The binder covered a surface of a phage tail protein made of an exposed strand edge and the largely aromatic patch beside it. The starting design, a 65-residue minibinder, laid its first strand along that edge and set a helix against the neighboring side chains. No binding was measured, and all the structures and outcomes here came from computation.

Target sequence: MPGMNPNEIRVAGTGRILTAPLGTTVPADVSTAWAAAWKDLGYTSTDGIKFNKKDKIDPVDTWQSVSPARFVYSDRDLTVKFQLLQLNEDTLPFFFGGDAVTETAAGSKVYRYELDSEPKKDERMLGVEFADGDVIKYRFIIRRGQVTETEELQLTRTAAVRLGVTFTALAVDNDTPLATWLMNDPAFAGS

Starting design: DNLFPFNITITKRVKRKKPDGSIEEIEIEKTVSFEEGKMTFADFMRQFLEAEEEMDREVEEFMNQ

Predicted structure:
């Protein structure tokens, strides 16, 4: 395991975080297997997963001065922050953005990742999956987003690698939710 | 120190236009944390929804000053 020390790694519950290219099939429930294009990003830090939902609320501009004031939600930002503890062919391009790791020649066992001098869009899907016991399962899916912030990457001989990211959701269209939760927990059966 | 942390932060940046035409702005923020062993995830999500409802009332009060 390159750069990893399991004794220093703490992870959130029984969950995992996955990514996929845009347009990859999303599971319809908590039981369907993730399509093959979804890649598990491995261990995460004991800091867990932090969600931020920020709404911007502006006044409605009218020619009449009325009370009460009119307002609209003008913008919604959703970000997911977490730290990956493994450096590999899946996490490196996710953290830095850009193209996949490639083998330099067939059978060479030499692998190359290139960070382009010019920034590119690197839009992806994000999946989070976890369980509460053996039966109750949850999935959280962002159909379109991108890593927009990274923590400083430090490579030391004594600590596990830490790839801290902020993944920002991007709207797909007016008919697609910004994010989706799926769950089989009967607590959500209404009432 | 071995908690199972899921945190949701809700931030609302709110602007209103005062009768004199000037803009007043506030930002309110609440964080809800999941603590395994002390609550179910459903309880956590309920707390999140309640926090957002409370924040929506705060927004309404601010806009209607």
């Amino acid at each position: 395991m390159p750069g990893m020390n399991p004794n220093e790694i703490r992870v959130a519950g029984t969950g995992r975080i996955l990514t996929a290219p845009l347009g990859t099939t999303v599971p319809a429930d908590v039981s369907t297997a993730w399509a093959a294009a979804w890649k598990d990003l491995g261990y995460t830090s004991t800091d867990g997963i932090k969600f931020n939902k920020k709404d911007k609320i502006d006044p409605v501009d009218t020619w009449q001065s009325v009370s009460p004031a009119r307002f609209v939600y003008s913008d919604r930002d959703l970000t997911v922050k977490f730290q990956l503890l493994q450096l590999n062919e899946d996490t490196l391009p996710f953290f830095f953005g850009g193209d996949a790791v490639t083998e330099t020649a067939a059978g060479s066992k030499v692998y190359r990742y290139e960070l382009d001098s010019e920034p590119k869009k690197d839009e992806r899907m994000l999946g989070v999956e976890f369980a509460d016991g053996d039966v109750i399962k949850y999935r959280f899916i962002i159909r379109r987003g991108q890593v927009t912030e990274t923590e400083e990457l430090q490579l030391t001989r004594t600590a596990a690698v830490r790839l801290g990211v902020t993944f920002t959701a991007l709207a797909v269209d007016n008919d697609t939710p910004l994010a989706t939760w799926l769950m089989n927990d009967p607590a959500f059966a209404g009432s | 120190d071995n908690l199972f942390p899921f945190n949701i932060t809700i931030t609302k940046r709110v602007k209103r236009k005062k009768p004199d035409g000037s803009i007043e702005e506030i930002e309110i923020e609440k964080t809800v944390s999941f603590e395994e062993g002390k609550m179910t995830f459903a309880d956590f999500m309920r707390q999140f929804l309640e926090a957002e409802e409370e924040m929506d009332r705060e927004v309404e009060e601010f806009m209607n000053q």

Binder residues 5 to 15 formed backbone hydrogen bonds with target residues I49 to I57. The binder's helix ran from the target's F130, Y138, W181 and F188, past the charged K53 and D55, to P59 and F71. Each variant was compared with the baseline, the best design up to that point.

## Variant 1: positions 4, 6 and 52

Changing F to Y at position 4, F to M at 6 and E to A at 52 gave a large predicted loss. The binder's Y4 still lay against target G13, but M6 kept only target F130, giving up I49 and F51. Alanine at 52 could not maintain the salt bridge to target K53. Reduced hydrophobic contact and the missing charge pair may both have mattered.

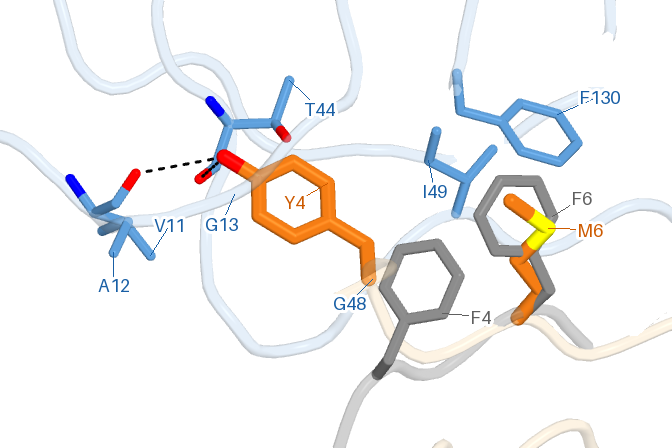
F to Y at 4 and F to M at 6 near target G13, I49 and F130, with old side chains gray, new ones orange and target residues blue. In every panel, a dashed line is a polar contact in that particular model; the text counts only contacts that most of the models share.

## Variant 2: positions 11 and 42

T to F at position 11, with A to L at 42, was predicted to impair binding. The binder's F11 kept its backbone bonds and its contact with target K54, and L42 still met target F188. Neither larger side chain found a new partner, while binder T9 lost touch with target N52. These small differences did not clearly explain the result.

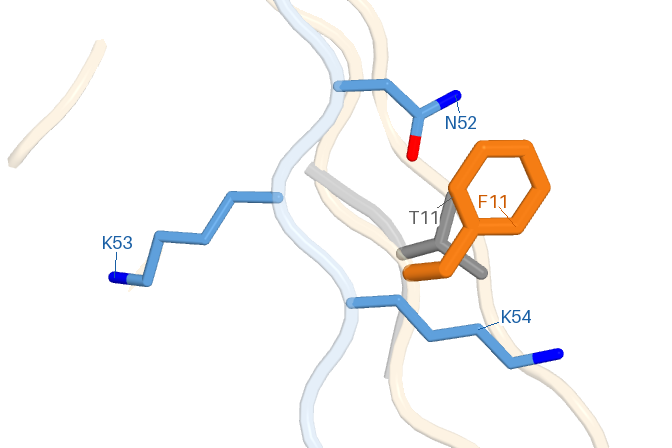
T to F at 11, beside target N52, K53 and K54.

## Variant 3: positions 7, 14 and 52

This variant combined N to V at position 7, V to F at 14 and E to R at 52, and the predicted loss was large. The binder could no longer be placed reliably. Previously, its N7 had rested against target K50 and its V14 against target I57. Arginine at 52 would put a positive charge beside target K53, a plausible source of repulsion.

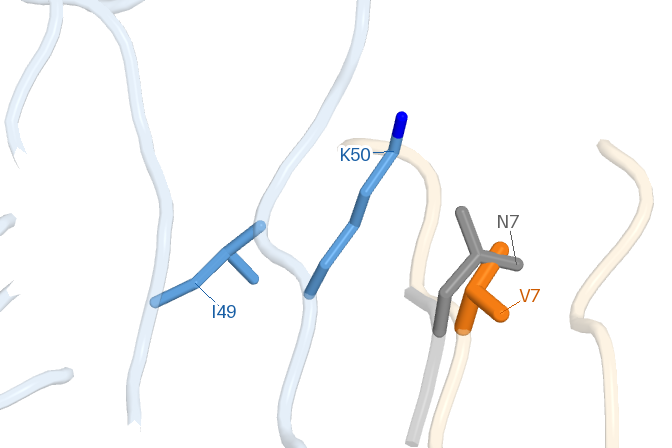
N to V at 7, near target I49 and K50.

## Variant 4: positions 8 and 9

A predicted loss followed I to L at position 8 and T to W at 9. The binder's L8 still touched target F51, and W9 preserved the backbone bonds and the contact with target N52. Binder K12 now sat close to the like-charged target K53, but the contacts offered no firm explanation.

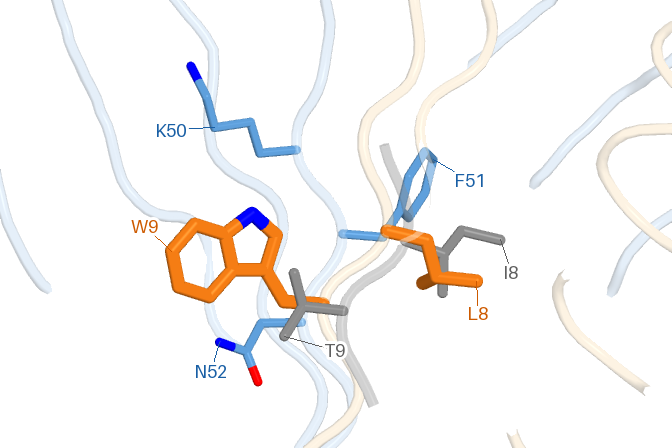
I to L at 8 and T to W at 9, along target K50, F51 and N52.

## Variant 5: positions 4, 12 and 56

Together, F to Q at position 4, K to W at 12 and D to T at 56 were predicted to impair binding severely. No dependable binding arrangement emerged. In the baseline, binder K12 had formed a salt bridge with target D55, and both it and binder D56 had hydrogen-bonded to target Y73. Disrupting that polar cluster may have been costly, though the ring next to target G13 was removed too.

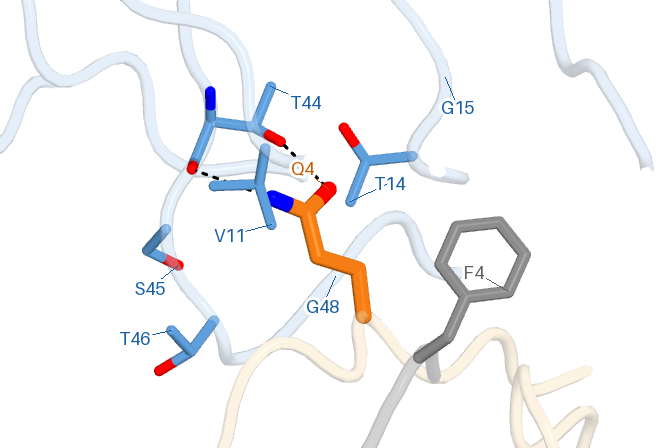
F to Q at 4, near target T14, G15, T44 and G48.

## Variant 6: positions 8 and 52

Pairing I to A at position 8 with E to R at 52 produced a large predicted loss. The binder's position became uncertain. Alanine offered much less surface to target F51 than isoleucine had, and arginine again reversed the charge facing target K53. Either could have undermined the interface.

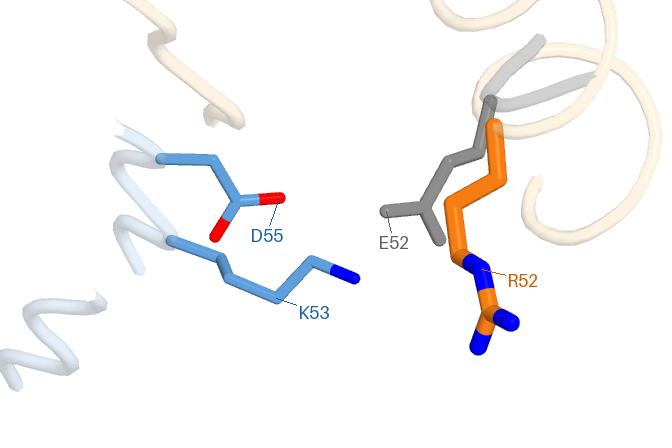
E to R at 52 near target K53 and D55, with the variant overlaid on the baseline's pose.

## Variant 7: positions 52 and 59

With E to Q at position 52 and V to M at 59, predicted binding was sharply impaired. The complex had no trustworthy arrangement. Glutamine has nearly the shape of glutamate but no charge, suggesting that target K53 needed an acidic partner. However, the longer methionine might also have fitted poorly where binder V59 had met target I57.

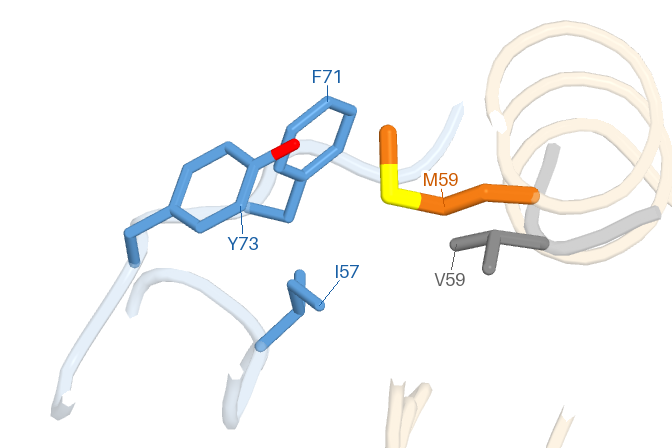
V to M at 59, among target I57, F71 and Y73.

## Variant 8: positions 4, 6 and 41

Changing F to T at position 4, F to I at 6 and F to I at 41 left predicted binding about the same, and the baseline stayed. The binder's T4 hydrogen-bonded to target T44 and touched G48 and I49, while I6 held target F51 and F130 but released I49. Binder I41 kept target F130 and Y138, trading W181 for A131 and D132. Binder M45 moved from target F188 to F130, Y138 and W181. This repacking may have compensated for the missing rings.

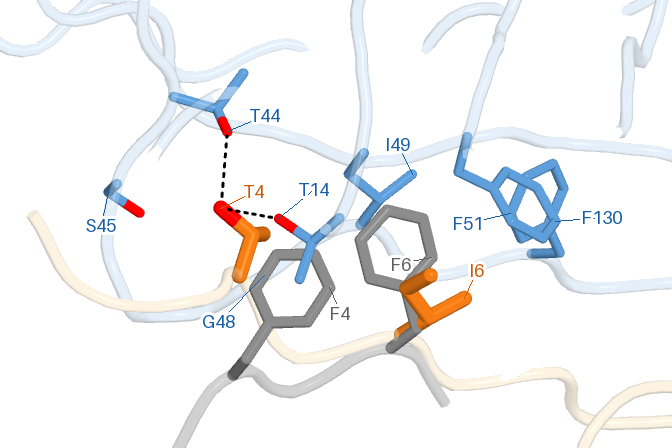
F to T at 4 and F to I at 6 near target T44, I49, F51 and F130, with the old binder overlaid on the new pose.

## Variant 9: positions 2, 12 and 14

N to W at position 2, K to F at 12 and V to Y at 14 brought a large predicted loss. The binder found no well-defined placement. Its N2 had had no consistent partner, but the other changes removed the salt bridge to target D55 and added bulk beside target I57. The result echoed earlier variants with rings at 12 or 14, without separating their effects.

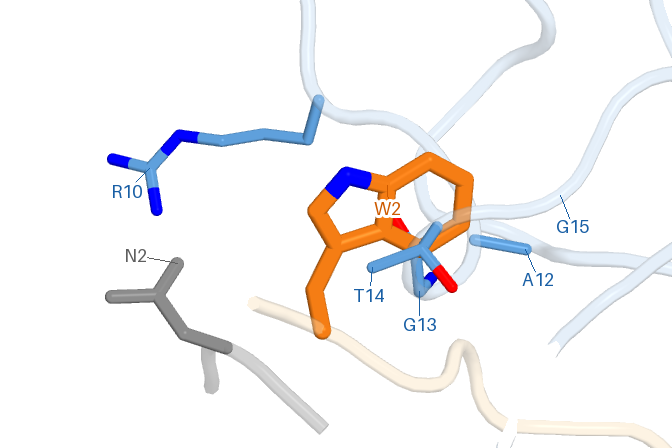
N to W at 2 near target G13, T14 and G15, with the variant overlaid on the baseline's pose.

## Variant 10: positions 5, 7 and 16

The changes P to A at position 5, N to S at 7 and R to Q at 16 were predicted to impair binding. The backbone bonds survived, but binder A5 lost proline's contacts with target D47 and G48, and binder S7 no longer reached target K50. A faint contact between position 16 and target P59 also disappeared. Side-chain contact apparently mattered even with the strands still paired.

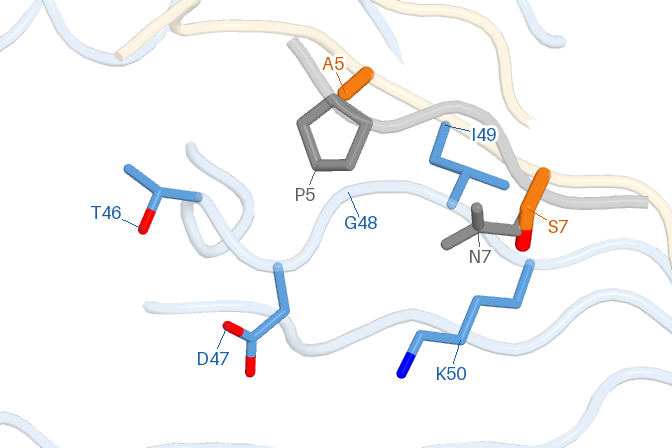
P to A at 5 and N to S at 7, beside target D47, G48, I49 and K50.

## Variant 11: positions 1 and 13

D to S at position 1 and R to Q at 13 were predicted to improve binding, and this variant became the baseline. The binder's S1 grazed target G13, whereas aspartate had had no regular partner. Binder Q13 kept the backbone bonds to target D55 and I57 and added contact with K54. A neutral side chain may have sat more comfortably than arginine beside that lysine, although neither change was tried alone.

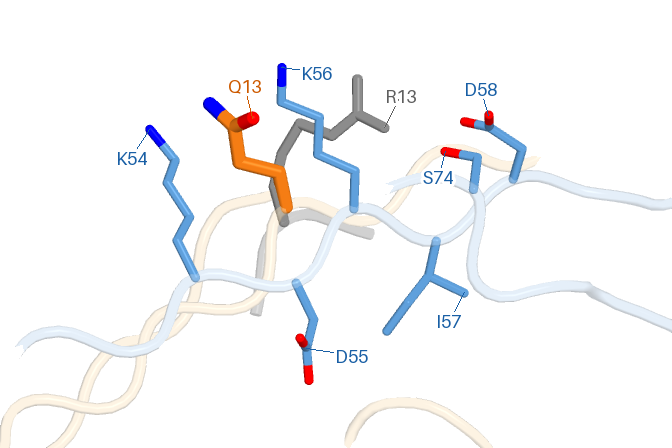
R to Q at 13, near target K54, D55, K56 and I57.

## Variant 12: positions 15, 52 and 64

A large predicted loss came from K to E at position 15, E to I at 52 and N to G at 64. The binding geometry was left unresolved. Binder K15 had bonded to target I57 through its backbone, which glutamate could in principle also do. The other changes removed the charge opposite target K53 and the side chain at 64, where asparagine had hydrogen-bonded to the backbone of target A69.

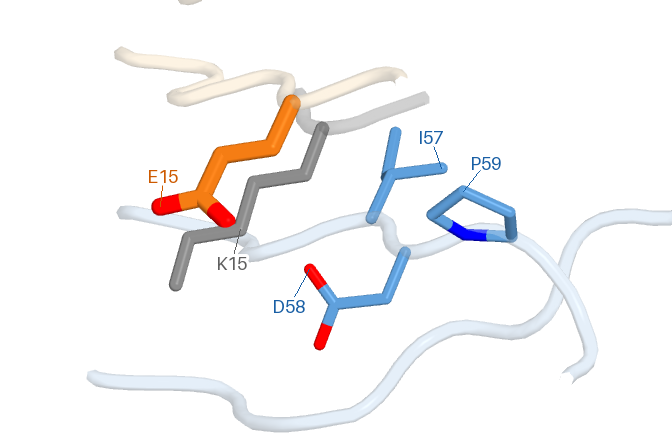
K to E at 15, beside target I57, D58 and P59.

## Variant 13: positions 1, 14 and 52

Combining S to D at position 1, V to L at 14 and E to P at 52 was predicted to impair binding greatly. The binder again lacked a reliable placement. Aspartate at 1 had been compatible with docking in the starting design, so the other changes were likelier causes. Leucine added bulk near target I57, while proline removed the salt bridge to target K53 and may have distorted the binder's helix.

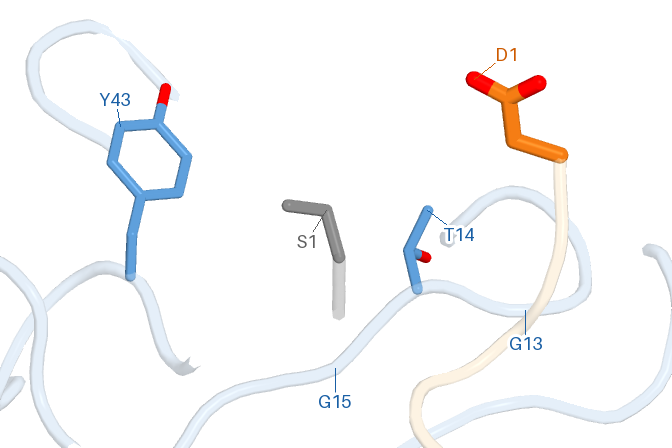
S to D at 1 near target G13, G15 and Y43, with the variant overlaid on the baseline's pose.

## Variant 14: positions 8, 10 and 14

I to L at position 8, I to N at 10 and V to A at 14 gave a predicted gain, and all were carried into the new baseline. Binder N10 hydrogen-bonded to target K53, which isoleucine had only brushed, so a polar group probably suited this spot. Binder L8 and A14 retained target F51 and I57, respectively.

Elsewhere, binder S1 gained contact with target Y43, L3 with target I49 and F4 with target F130, while binder E27 lost its salt bridge to target K54. No single change could be credited, and L8 had also appeared in a predicted loss.

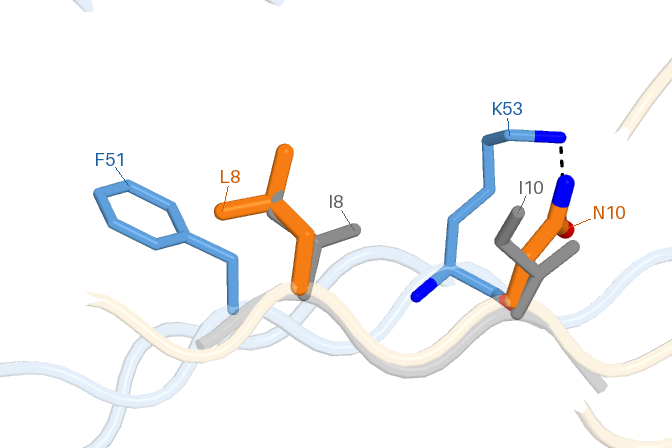
I to L at 8 and I to N at 10, next to target F51 and K53.

## Variant 15: positions 41 and 42

Changing F to M at position 41 and A to H at 42 led to a large predicted loss. Binder M41 stayed against target F130, D132 and Y138 but lost W181. Binder H42 added target A187 to the existing F188 contact, and binder F4 left target F130. The aromatic patch may have been less well filled, with nothing taking over W181 as binder M45 had in variant 8.

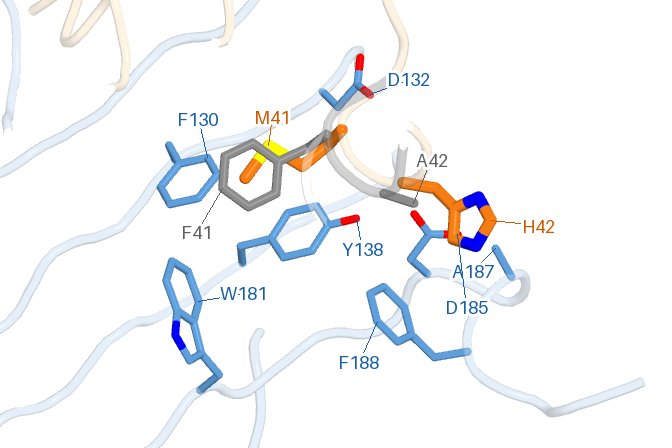
F to M at 41 and A to H at 42, among target F130, Y138, W181 and F188.

## Variant 16: positions 10, 36 and 56

The combination of N to S at position 10, E to D at 36 and D to A at 56 was predicted to impair binding. Binder S10 and A56 only skimmed target K53 and Y73, where their predecessors had made hydrogen bonds, a likely cost. Binder D36 lost a marginal contact with target A12 and G13. The binder's N-terminus also rearranged, with S1 leaving target G15 and Y43.

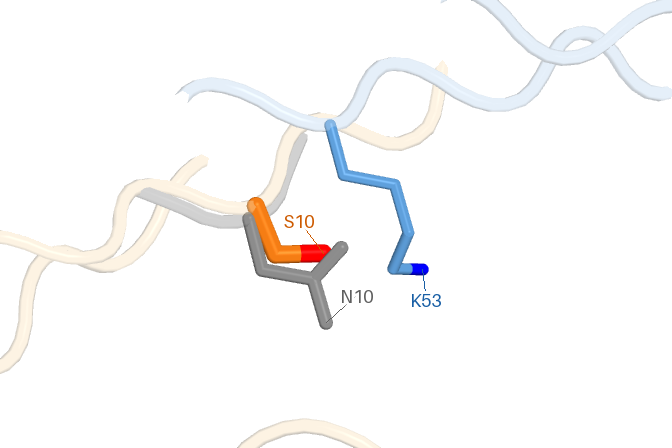
N to S at 10, beside target K53.

## Variant 17: positions 14, 45 and 63

For A to V at position 14, M to F at 45 and M to W at 63, the result was a predicted loss. Binder V14 and F45 kept their target partners, I57 and F188, and binder W63 extended beyond target P59 and F71 to A69 and R70. Binder E27 regained its salt bridge, but D56 lost its hydrogen bond to target Y73 and F41 left target D132. The extra bulk may have disturbed the fit of the helix.

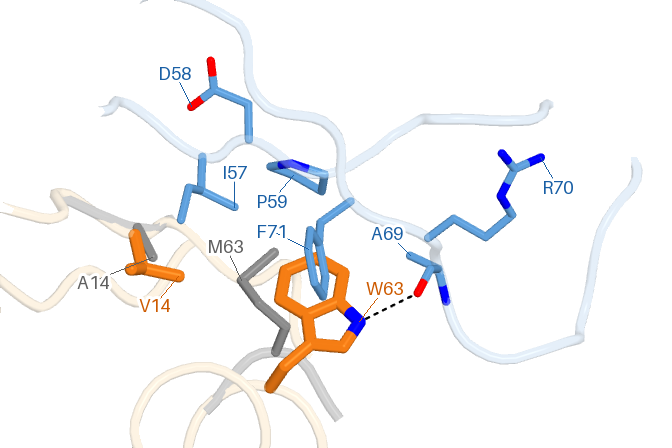
A to V at 14 and M to W at 63, near target I57, P59, A69, R70 and F71.

## Variant 18: positions 41 and 56

F to Y at position 41, alongside D to P at 56, was predicted to impair binding substantially. The binder shifted on the target, and its N-terminal contacts rearranged. Its Y41 gained target G13 and A131 but lost W181, and P56 gave up the hydrogen bond to target Y73. A hydroxyl in the aromatic patch or a proline in the helix could have driven the shift.

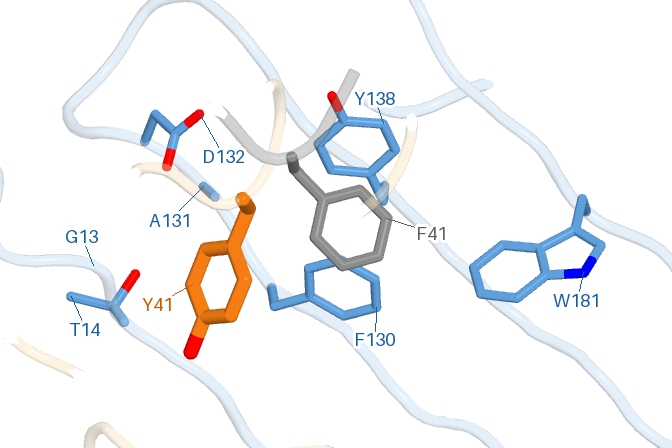
F to Y at 41, among target G13, F130, D132, Y138 and W181.

## What the predictions favor

The best design was variant 14, which carried S1, L8, N10, Q13 and A14. It showed a large predicted gain over the start, with a confidently modelled interface.

Final design: SNLFPFNLTNTKQAKRKKPDGSIEEIEIEKTVSFEEGKMTFADFMRQFLEAEEEMDREVEEFMNQ

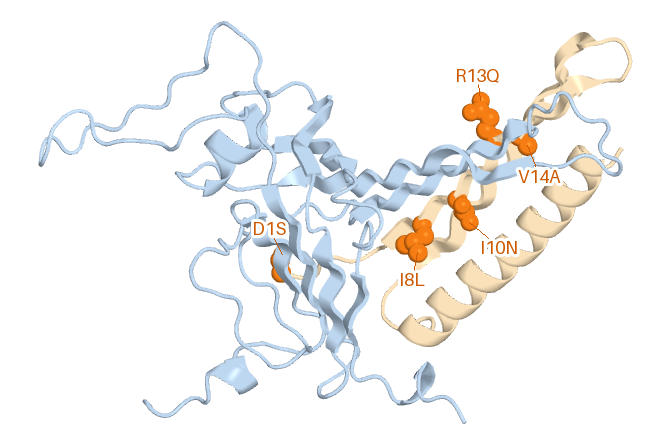
The final complex, with the target pale blue, the binder pale orange and the side chains that differ from the start as orange spheres.

Because changes always came in groups, the preferences at individual positions remain inferences. The predictions favor a binder strand paired with target I49 to I57, with hydrophobic side chains at binder positions 6 and 8 against target F51. They also favor hydrophobic coverage of target F130, Y138 and W181, supplied by binder F41 or, after repacking, by I41 and M45. In the final design, binder S1 and L3 extended the interface around target G15, while V59 and M63 covered target I57, P59 and F71.

Along the polar stretch, the predictions favor glutamate at binder position 52 and asparagine at 10 for target K53, lysine at 12 for target D55, neutral glutamine at 13 beside target K54, and aspartate at 56 for target Y73. Every variant that replaced binder E52 or K12 was a large predicted loss. Small residues are favored at binder positions 14 and 42, facing target I57 and F188. The changes to avoid, on these predictions, are added bulk at those two positions, proline in the helix, and removal of the charged partners for target K53 and D55.